# Fitting a minibinder to a winged helix-turn-helix domain

The surface this binder covers consists of a helix rich in arginine and other polar side chains, together with nearby strands and loops. It belongs to a winged helix-turn-helix domain-containing protein from Pseudomonas viridiflava, and the binder is a helical miniprotein of 78 residues.

Target sequence: QRRNNRVMVVADLKFDLYTWEVYRNGKLLKLNPTSMKLLELLMRKSPHIVKRAELEDVVWGRDAPNSDSLRSNIHILRRTLHSGFDAPLLHTAHGLGYKLSKAE

Starting binder: SEADDALDVAALPFMMRVIRRGGPEGLSGLERFLLRVFRERMPDIDTDLLADDVASSEDEPALTEEPVERFAALVRAQ

The predicted pose of the binder on its target:
């Protein structure tokens, strides 16, 4: 494991893969386990779109209850990432999935 | 907390159901109450973005009463 692979960074968002702590502009964010799984994949693939099926797979595998399950958890994650901060990072790519990036 | 997380997780399917039905017109008294609870407890959820997500063409869940019943039950447990 190289030292520079221990932290993922997208804009002011940092995910420390050793401690599993997430900071935005130095503030520790409280994320539930589902949000952590979604965020890890979104950050690893940033700035590229991650398809809905891939996001569902990391959380539920083939057992996603319905399409509202991902939507609900994405919007909970979005609230956590954006509340108290000006710049949005989590974006919807309609009909495709979601991405994490500074710009839409 | 786990109770707050469960409430948040249940509130969003309820709101998506409201969106799919075309908004708040024609809601029952219980549903109008739950909408007020949603707005008071989750002001940071961007409902325009949620509506955009719902409007995406996909296999959609059937419109059932389960999201209303589940959110109501969790609100009452408070």
């Amino acid at each position: 494991q190289r030292r520079n692979n221990r932290v993922m960074v997208v804009a002011d968002l940092k995910f420390d893969l050793y401690t599993w702590e997430v900071y935005r502009n130095g503030k520790l964010l409280k994320l539930n386990p589902t949000s952590m799984k979604l965020l890890e994949l979104l950050m690893r693939k940033s700035p590229h779109i991650v398809k809905r099926a891939e996001l569902e797979d990391v959380v539920w595998g083939r057992d996603a209850p319905n399409s509202d399950s991902l939507r609900s958890n994405i919007h909970i994650l979005r609230r956590t990432l954006h509340s108290g901060f000006d710049a949005p990072l989590l974006h919807t790519a309609h009909g495709l999935g979601y991405k994490l990036s500074k710009a839409e | 907390s786990e109770a707050d997380d469960a409430l948040d997780v249940a509130a969003l399917p309820f709101m998506m159901r409201v969106i799919r039905r075309g908004g708040p017109e024609g809601l029952s008294g219980l549903e109008r109450f739950l909408l007020r609870v949603f707005r008071e407890r989750m002001p940071d959820i961007d409902t325009d973005l949620l509506a955009d997500d719902v409007a995406s063409s996909e296999d959609e869940p059937a419109l059932t009463e389960e999201p209303v019943e589940r959110f109501a039950a969790l609100v009452r447990a408070q």

All structures and shifts in binding described here are computed, and none has been measured. Each trial changes the template, meaning the best binder so far, and is compared with it. Changes are always to binder residues.

## Helix 3 and its neighboring loops

What does V54L do? V54, in the binder's helix 3, only grazes the target's R71. The variant is a far better predicted binder and becomes the template. L54 rests against R71, and binder L50 now does too. The longer side chain probably reaches the hydrocarbon stem of the arginine, which offers a nonpolar surface despite its charged tip.

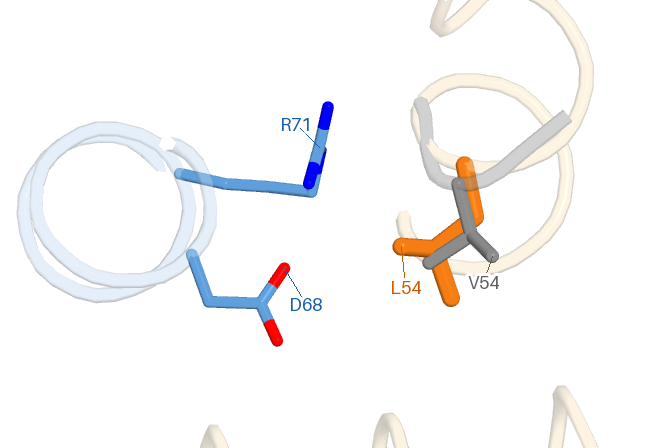
V54L near target D68 and R71, with the old side chain gray, the new one orange and target residues blue. These views use one predicted model apiece and draw its polar contacts as dashes; a bond that most other predictions lack is treated as absent in the text.

How do D44L, L50F, D52E and D59H fare together? Loop residue D44 contacts target R79 and hydrogen-bonds to S83, while L50 lies against target R71 and H75. D52 hydrogen-bonds to target H94, and D59 brushes target S67. Predicted affinity is much lower, and no reliable complex emerges. Lost hydrogen bonds or a bulky ring could be responsible, but no change is isolated.

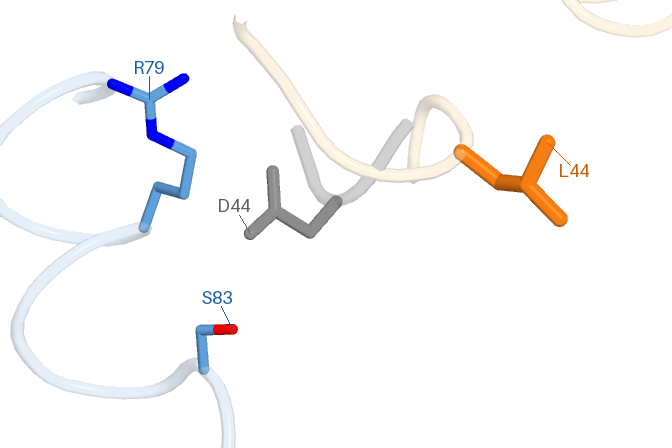
D44L, overlaid on the template's pose, with target R79 and S83.

What about D5Y, L50H and L54W? D5, in helix 1, skims the target's N32, and the two leucines share its R71. This design is far inferior by the score, with no dependable placement on the target. Two rings may crowd the arginine, though D5Y could also contribute.

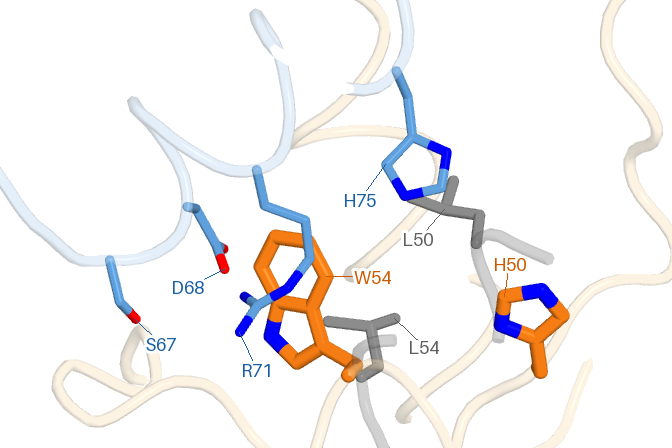
L54W and L50H, overlaid on the template's pose, with target S67, D68, R71 and H75.

Does S56A matter? S56, in helix 3, sits against the target's H94. Predicted affinity drops sharply, and the binder's position becomes uncertain. Only a hydroxyl is removed, and the known contacts do not explain so large an effect.

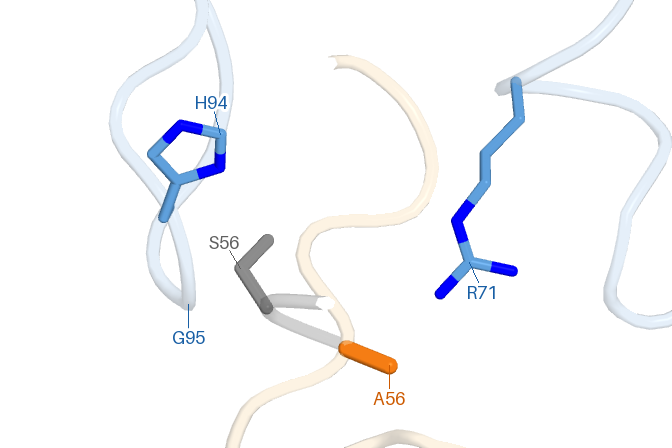
S56A beside target R71, H94 and G95.

What follows from D5Q, D53Q, D59L and P61H? D53, in helix 3, forms a salt bridge with target R71 and hydrogen bonds with H75 and Y98. The others touch the target lightly: D5 at N32, D59 at S67, and P61 at S67 and D68. The result is a much poorer predicted binder without a trustworthy pose. Losing the charge of D53 is a plausible cause among several.

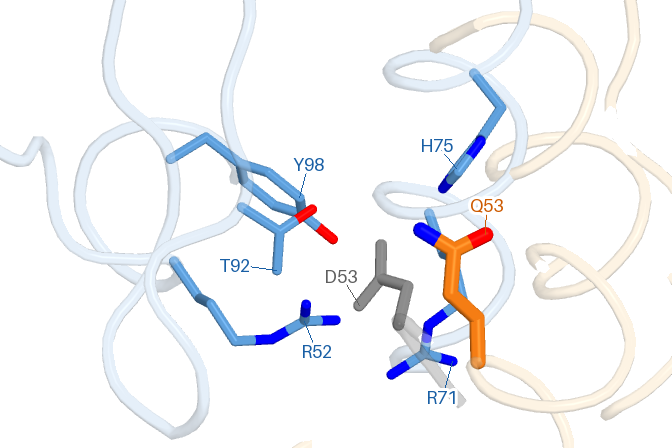
D53Q, overlaid on the template's pose, with target R52, R71, H75, T92 and Y98.

## Around the target's central helix

How does the template respond to R20Y, I45V and S56K? R20, in helix 1, pairs with target D68, although it also lies near the like-charged R71. Loop residue I45 leans on target R79, and S56 on target H94. By the score the variant is greatly inferior, and it has no settled pose. Tyrosine cannot keep the salt bridge, but the other changes may share the blame.

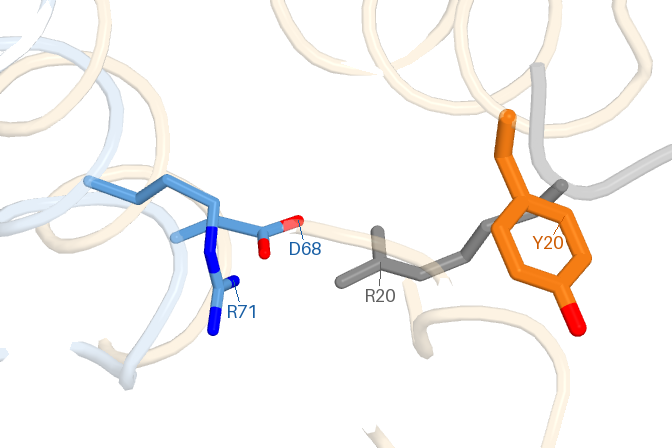
R20Y, overlaid on the template's pose, with target D68 and R71.

What is the effect of M42L? M42, in a binder loop, makes glancing contact with the target's I76 and R79. Predicted affinity is far lower, and the complex cannot be modelled with confidence. Such light contacts offer no clear explanation.

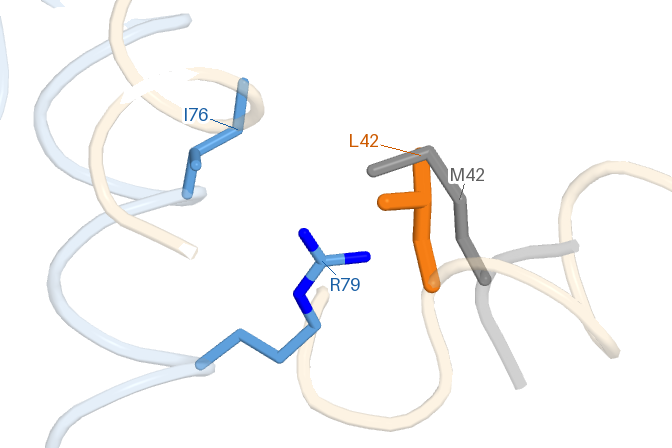
M42L, overlaid on the template's pose, with target I76 and R79.

And D53H on its own? The aspartate links the target's R71, H75 and Y98. Histidine makes a much poorer predicted binder, with no reliable pose. A larger, mostly neutral ring probably cannot replace a compact carboxylate that both balances a charge and accepts hydrogen bonds.

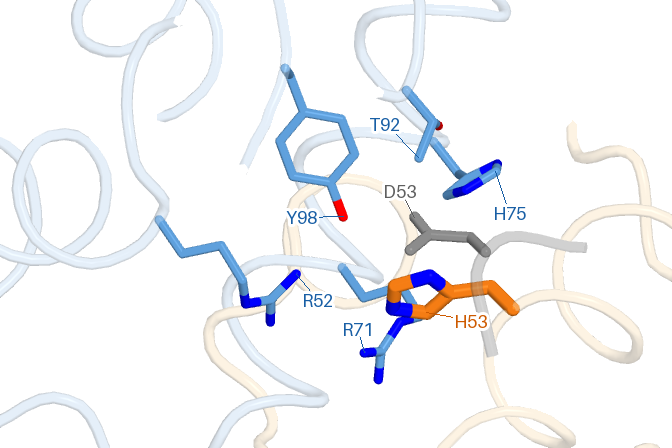
D53H, overlaid on the template's pose, with target R52, R71, H75, T92 and Y98.

What happens with L49D? L49, in helix 3, lies against the target's R78. The design is far inferior by the score and finds no convincing placement. Although an acid might seem to suit arginine, aspartate may be too short to preserve the packing, and it is less favorable in a helix.

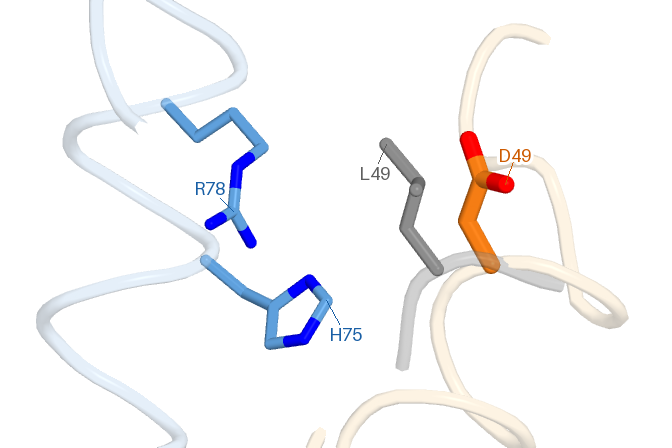
L49D beside target H75 and R78.

Where does R20E lead? R20 is attracted to the target's D68 but sits close to its R71. Reversing the charge lowers predicted affinity greatly and leaves the pose unresolved. The salt bridge apparently outweighs any repulsion from R71, and glutamate would put two acids side by side.

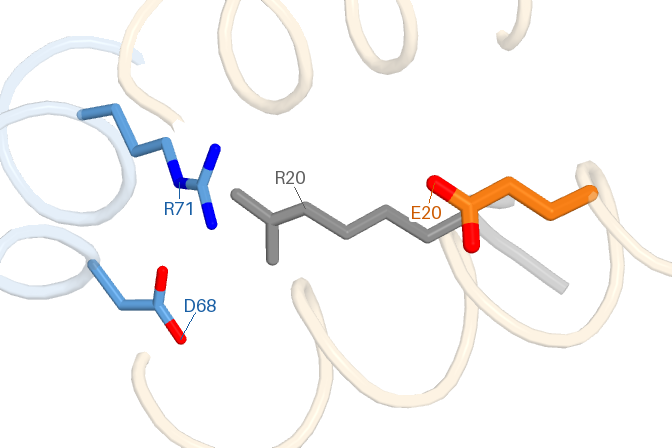
R20E beside target D68 and R71.

How does L49F compare? The leucine's partner is again the target's R78. This variant is a far poorer predicted binder. F49 nevertheless reaches target H75 as well as R78, binder D46 gains a salt bridge with R78, and D53 hydrogen-bonds to target T92. These contacts do not explain the outcome, which shows that added contacts need not improve a prediction.

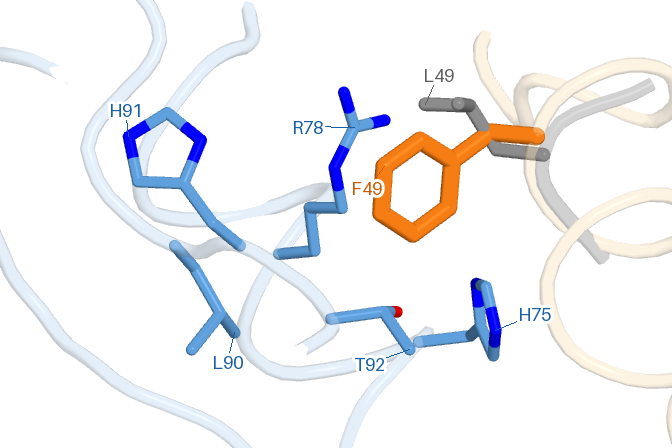
L49F among target H75, R78, L90, H91 and T92.

What comes of M42Q, D44Q and L50I? M42 grazes target I76 and R79, D44 meets target R79 and S83, and L50 spans target R71 and H75. Predicted affinity falls a long way, and no firm pose is found. Isoleucine branches closer to the backbone and may fit less well, but its effect cannot be separated from those of the glutamines.

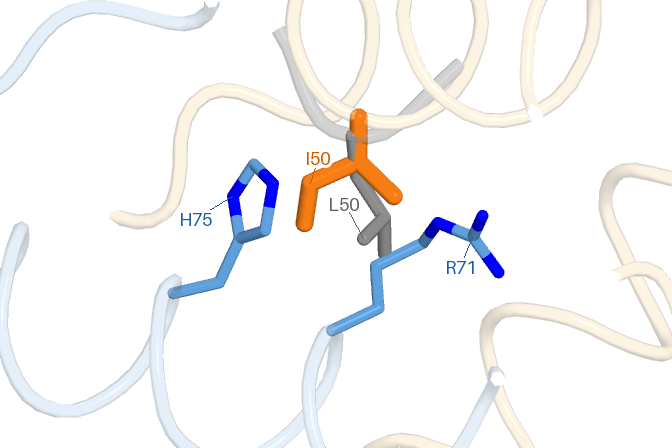
L50I, overlaid on the template's pose, with target R71 and H75.

What if M16R, M42F, T47L and L54V are combined? M16, in helix 1, covers target D68, R71 and S72, and L54 also rests on R71. M42 lightly touches target I76 and R79, while T47 has no steady partner. The combination is markedly inferior by the score, with no dependable pose. It undoes V54L and brings a positive charge near R71, and either could contribute.

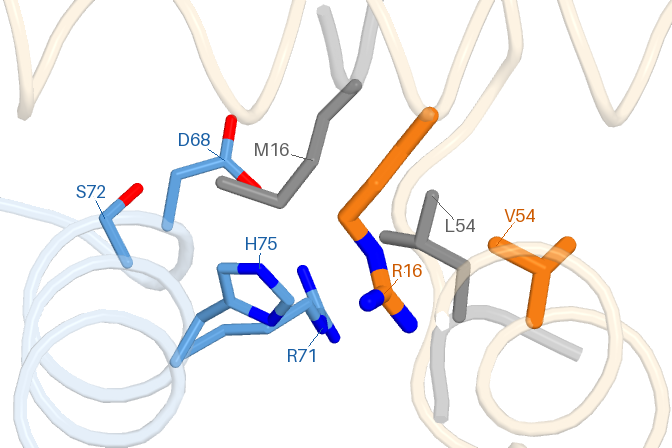
M16R and L54V beside target D68, R71, S72 and H75.

## Contacts around target R71

What does S57G do? S57, in the loop after helix 3, hydrogen-bonds to the target's R71. The variant is a much poorer predicted binder. G57 makes no lasting target contact, and binder L50 loses its hold on R71. The serine may help keep the arginine where the leucines can meet it, and glycine may also loosen the loop.

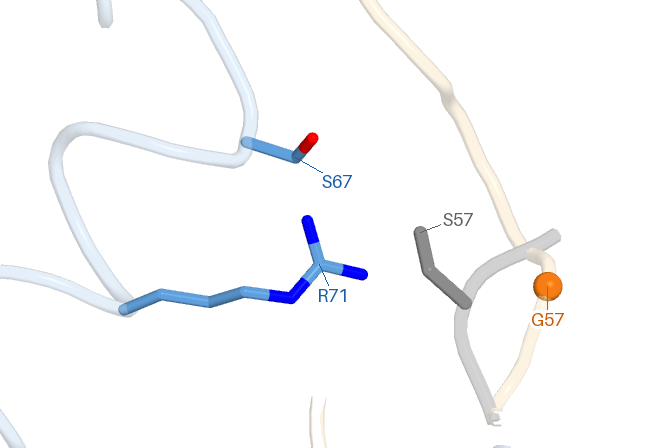
S57G near target S67 and R71.

How does L50Q fare? L50 sits against the target's R71 and H75. With glutamine, predicted affinity is far lower and the pose is uncertain. The side chains are similar in size, so this position likely benefits from a nonpolar surface against the arginine stem and histidine ring.

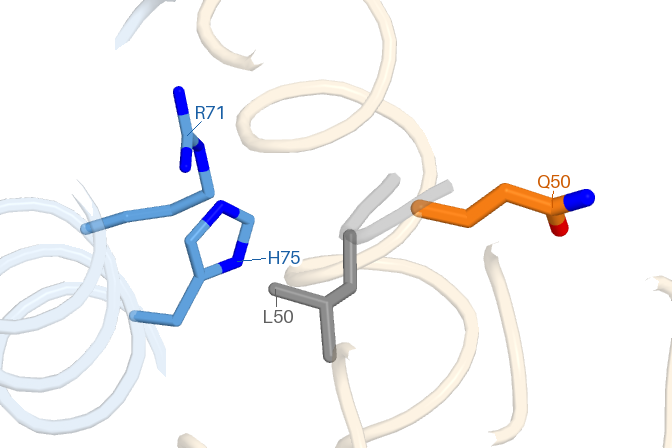
L50Q, overlaid on the template's pose, with target R71 and H75.

What about D8L, L49V, D53N and S56Q? D8, in helix 1, forms a salt bridge with target R79, and D53 forms one with target R71. L49 contacts target R78, and S56 contacts target H94. The design is far inferior by the score and lacks a credible pose. Removing two acids that face arginines is a reasonable suspect, though all four changes could matter.

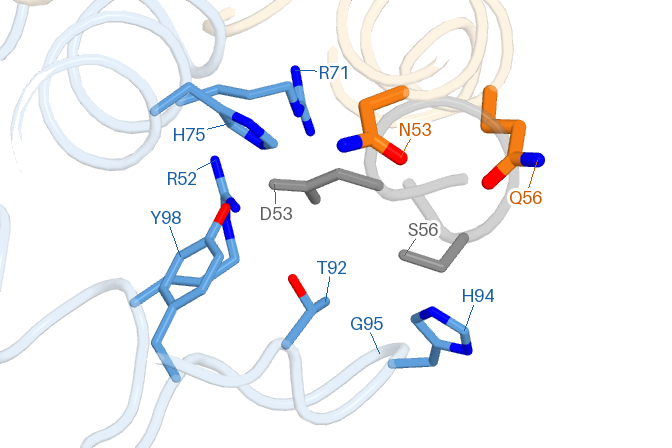
D53N and S56Q, overlaid on the template's pose, with target R52, R71, H75, T92, H94, G95 and Y98.

## Helix 1 and the loops flanking helix 3

What do L12M, P13K, E40R and M42L do together? In helix 1, L12 lies against target S72 and I76, and P13 just reaches S72. E40, in helix 2, has no steady partner, and M42 brushes target I76 and R79. Predicted affinity is higher, so all four changes enter the template.

M12 keeps the leucine's partners, while K13 contacts target D68 and S69 and hydrogen-bonds to S69. L42 settles against target R79, and R40 remains without a steady contact. Binder D8 loses its salt bridge with R79, and M16 no longer packs against S72. Replacing proline may steady the helix while adding a polar contact, but no single change can be credited. M42L, so costly alone, is accommodated in this company.

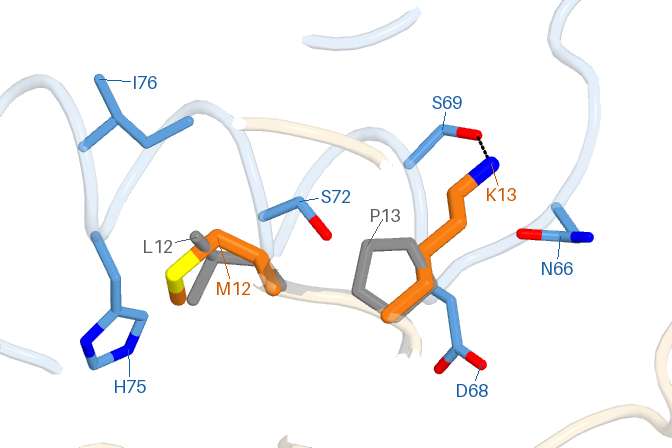
L12M and P13K beside target N66, D68, S69, S72, H75 and I76.

How do I45M, L49E and S56A fare? I45 rests on target R79, L49 on target R78, and S56 on target H94. The variant is a better predicted binder, and all three changes are carried forward.

M45 extends across target H75, I76 and R79. E49 lies against target H75 and R78 and hydrogen-bonds to T92, while A56 keeps the contact with H94. Binder D46 gains a salt bridge with R78, although D44 loses its packing on R79 and D52 its hydrogen bond to H94. Methionine's reach may help, and glutamate, longer than the aspartate tried earlier, may combine packing with hydrogen bonding. Neither is tested alone, and the acceptance of S56A here suggests that its effect depends on context.

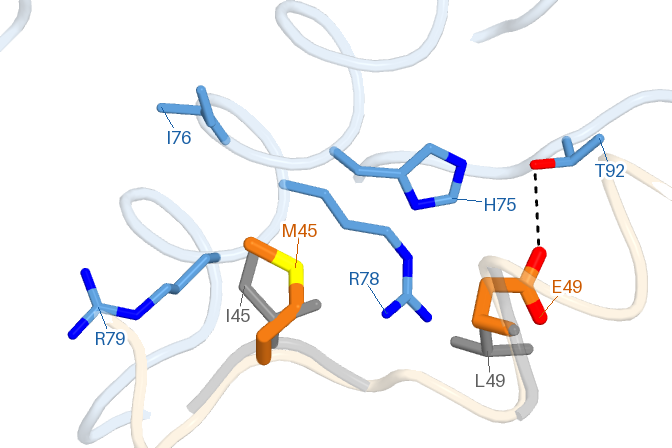
I45M and L49E beside target H75, I76, R78, R79 and T92.

What is the effect of D59E? In the current template, loop residue D59 hydrogen-bonds to the target's S67. Predicted affinity is much lower, and no reliable pose remains. The charge is unchanged, so the extra methylene may misplace the carboxylate.

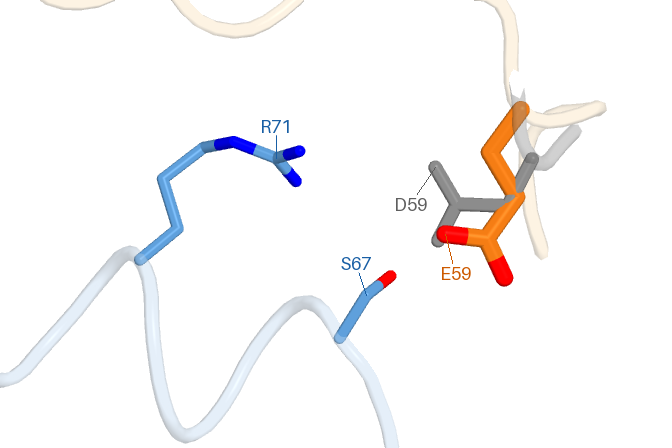
D59E, overlaid on the template's pose, with target S67 and R71.

## What the target asks of a binder

The best design carries L12M, P13K, E40R, M42L, I45M, L49E, V54L and S56A. It is a far better predicted binder than the starting design, and its interface is modelled with confidence.

Final binder: SEADDALDVAAMKFMMRVIRRGGPEGLSGLERFLLRVFRRRLPDMDTDELADDLAASEDEPALTEEPVERFAALVRAQ

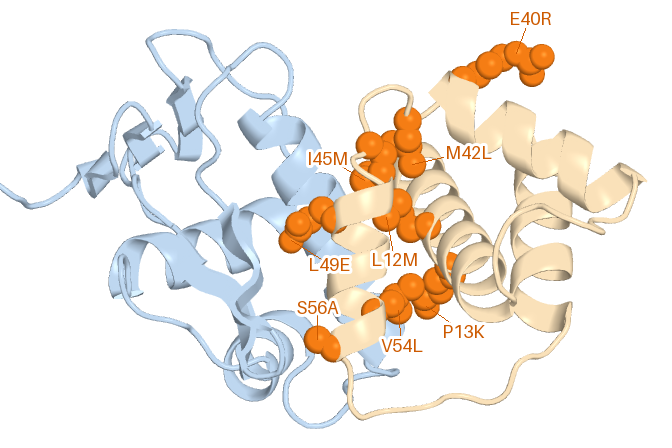
The final complex, with the target pale blue, the binder pale orange and side chains that differ from the start as orange spheres.

The predictions favor a binder that surrounds the target's R71 with both nonpolar and polar partners. Leucines at binder positions 50 and 54 pack against it, D53 supplies a salt bridge while also bonding to target H75 and Y98, and S57 adds a hydrogen bond. Nearby, they favor a positive residue at binder position 20 for target D68 and a short acid at 59 for target S67.

Along the rest of the target helix, the best model places flexible nonpolar side chains, binder M12 and M45, against I76, with M45 and L42 on R79. Binder K13 bonds to target S69, D46 pairs with R78, E49 reaches T92, and a small residue at 56 meets H94. Support for these choices is less direct, since they come from combined changes or from contacts alone.

The predictions argue against shortening the binder's L54, making L50 polar, replacing D53 with histidine, removing the side chain of S57, reversing the charge of R20 or lengthening D59. Aspartate and phenylalanine are both disfavored at 49. M42L and S56A are disfavored singly but appear in improved combinations, so each is best judged together with the rest of the sequence.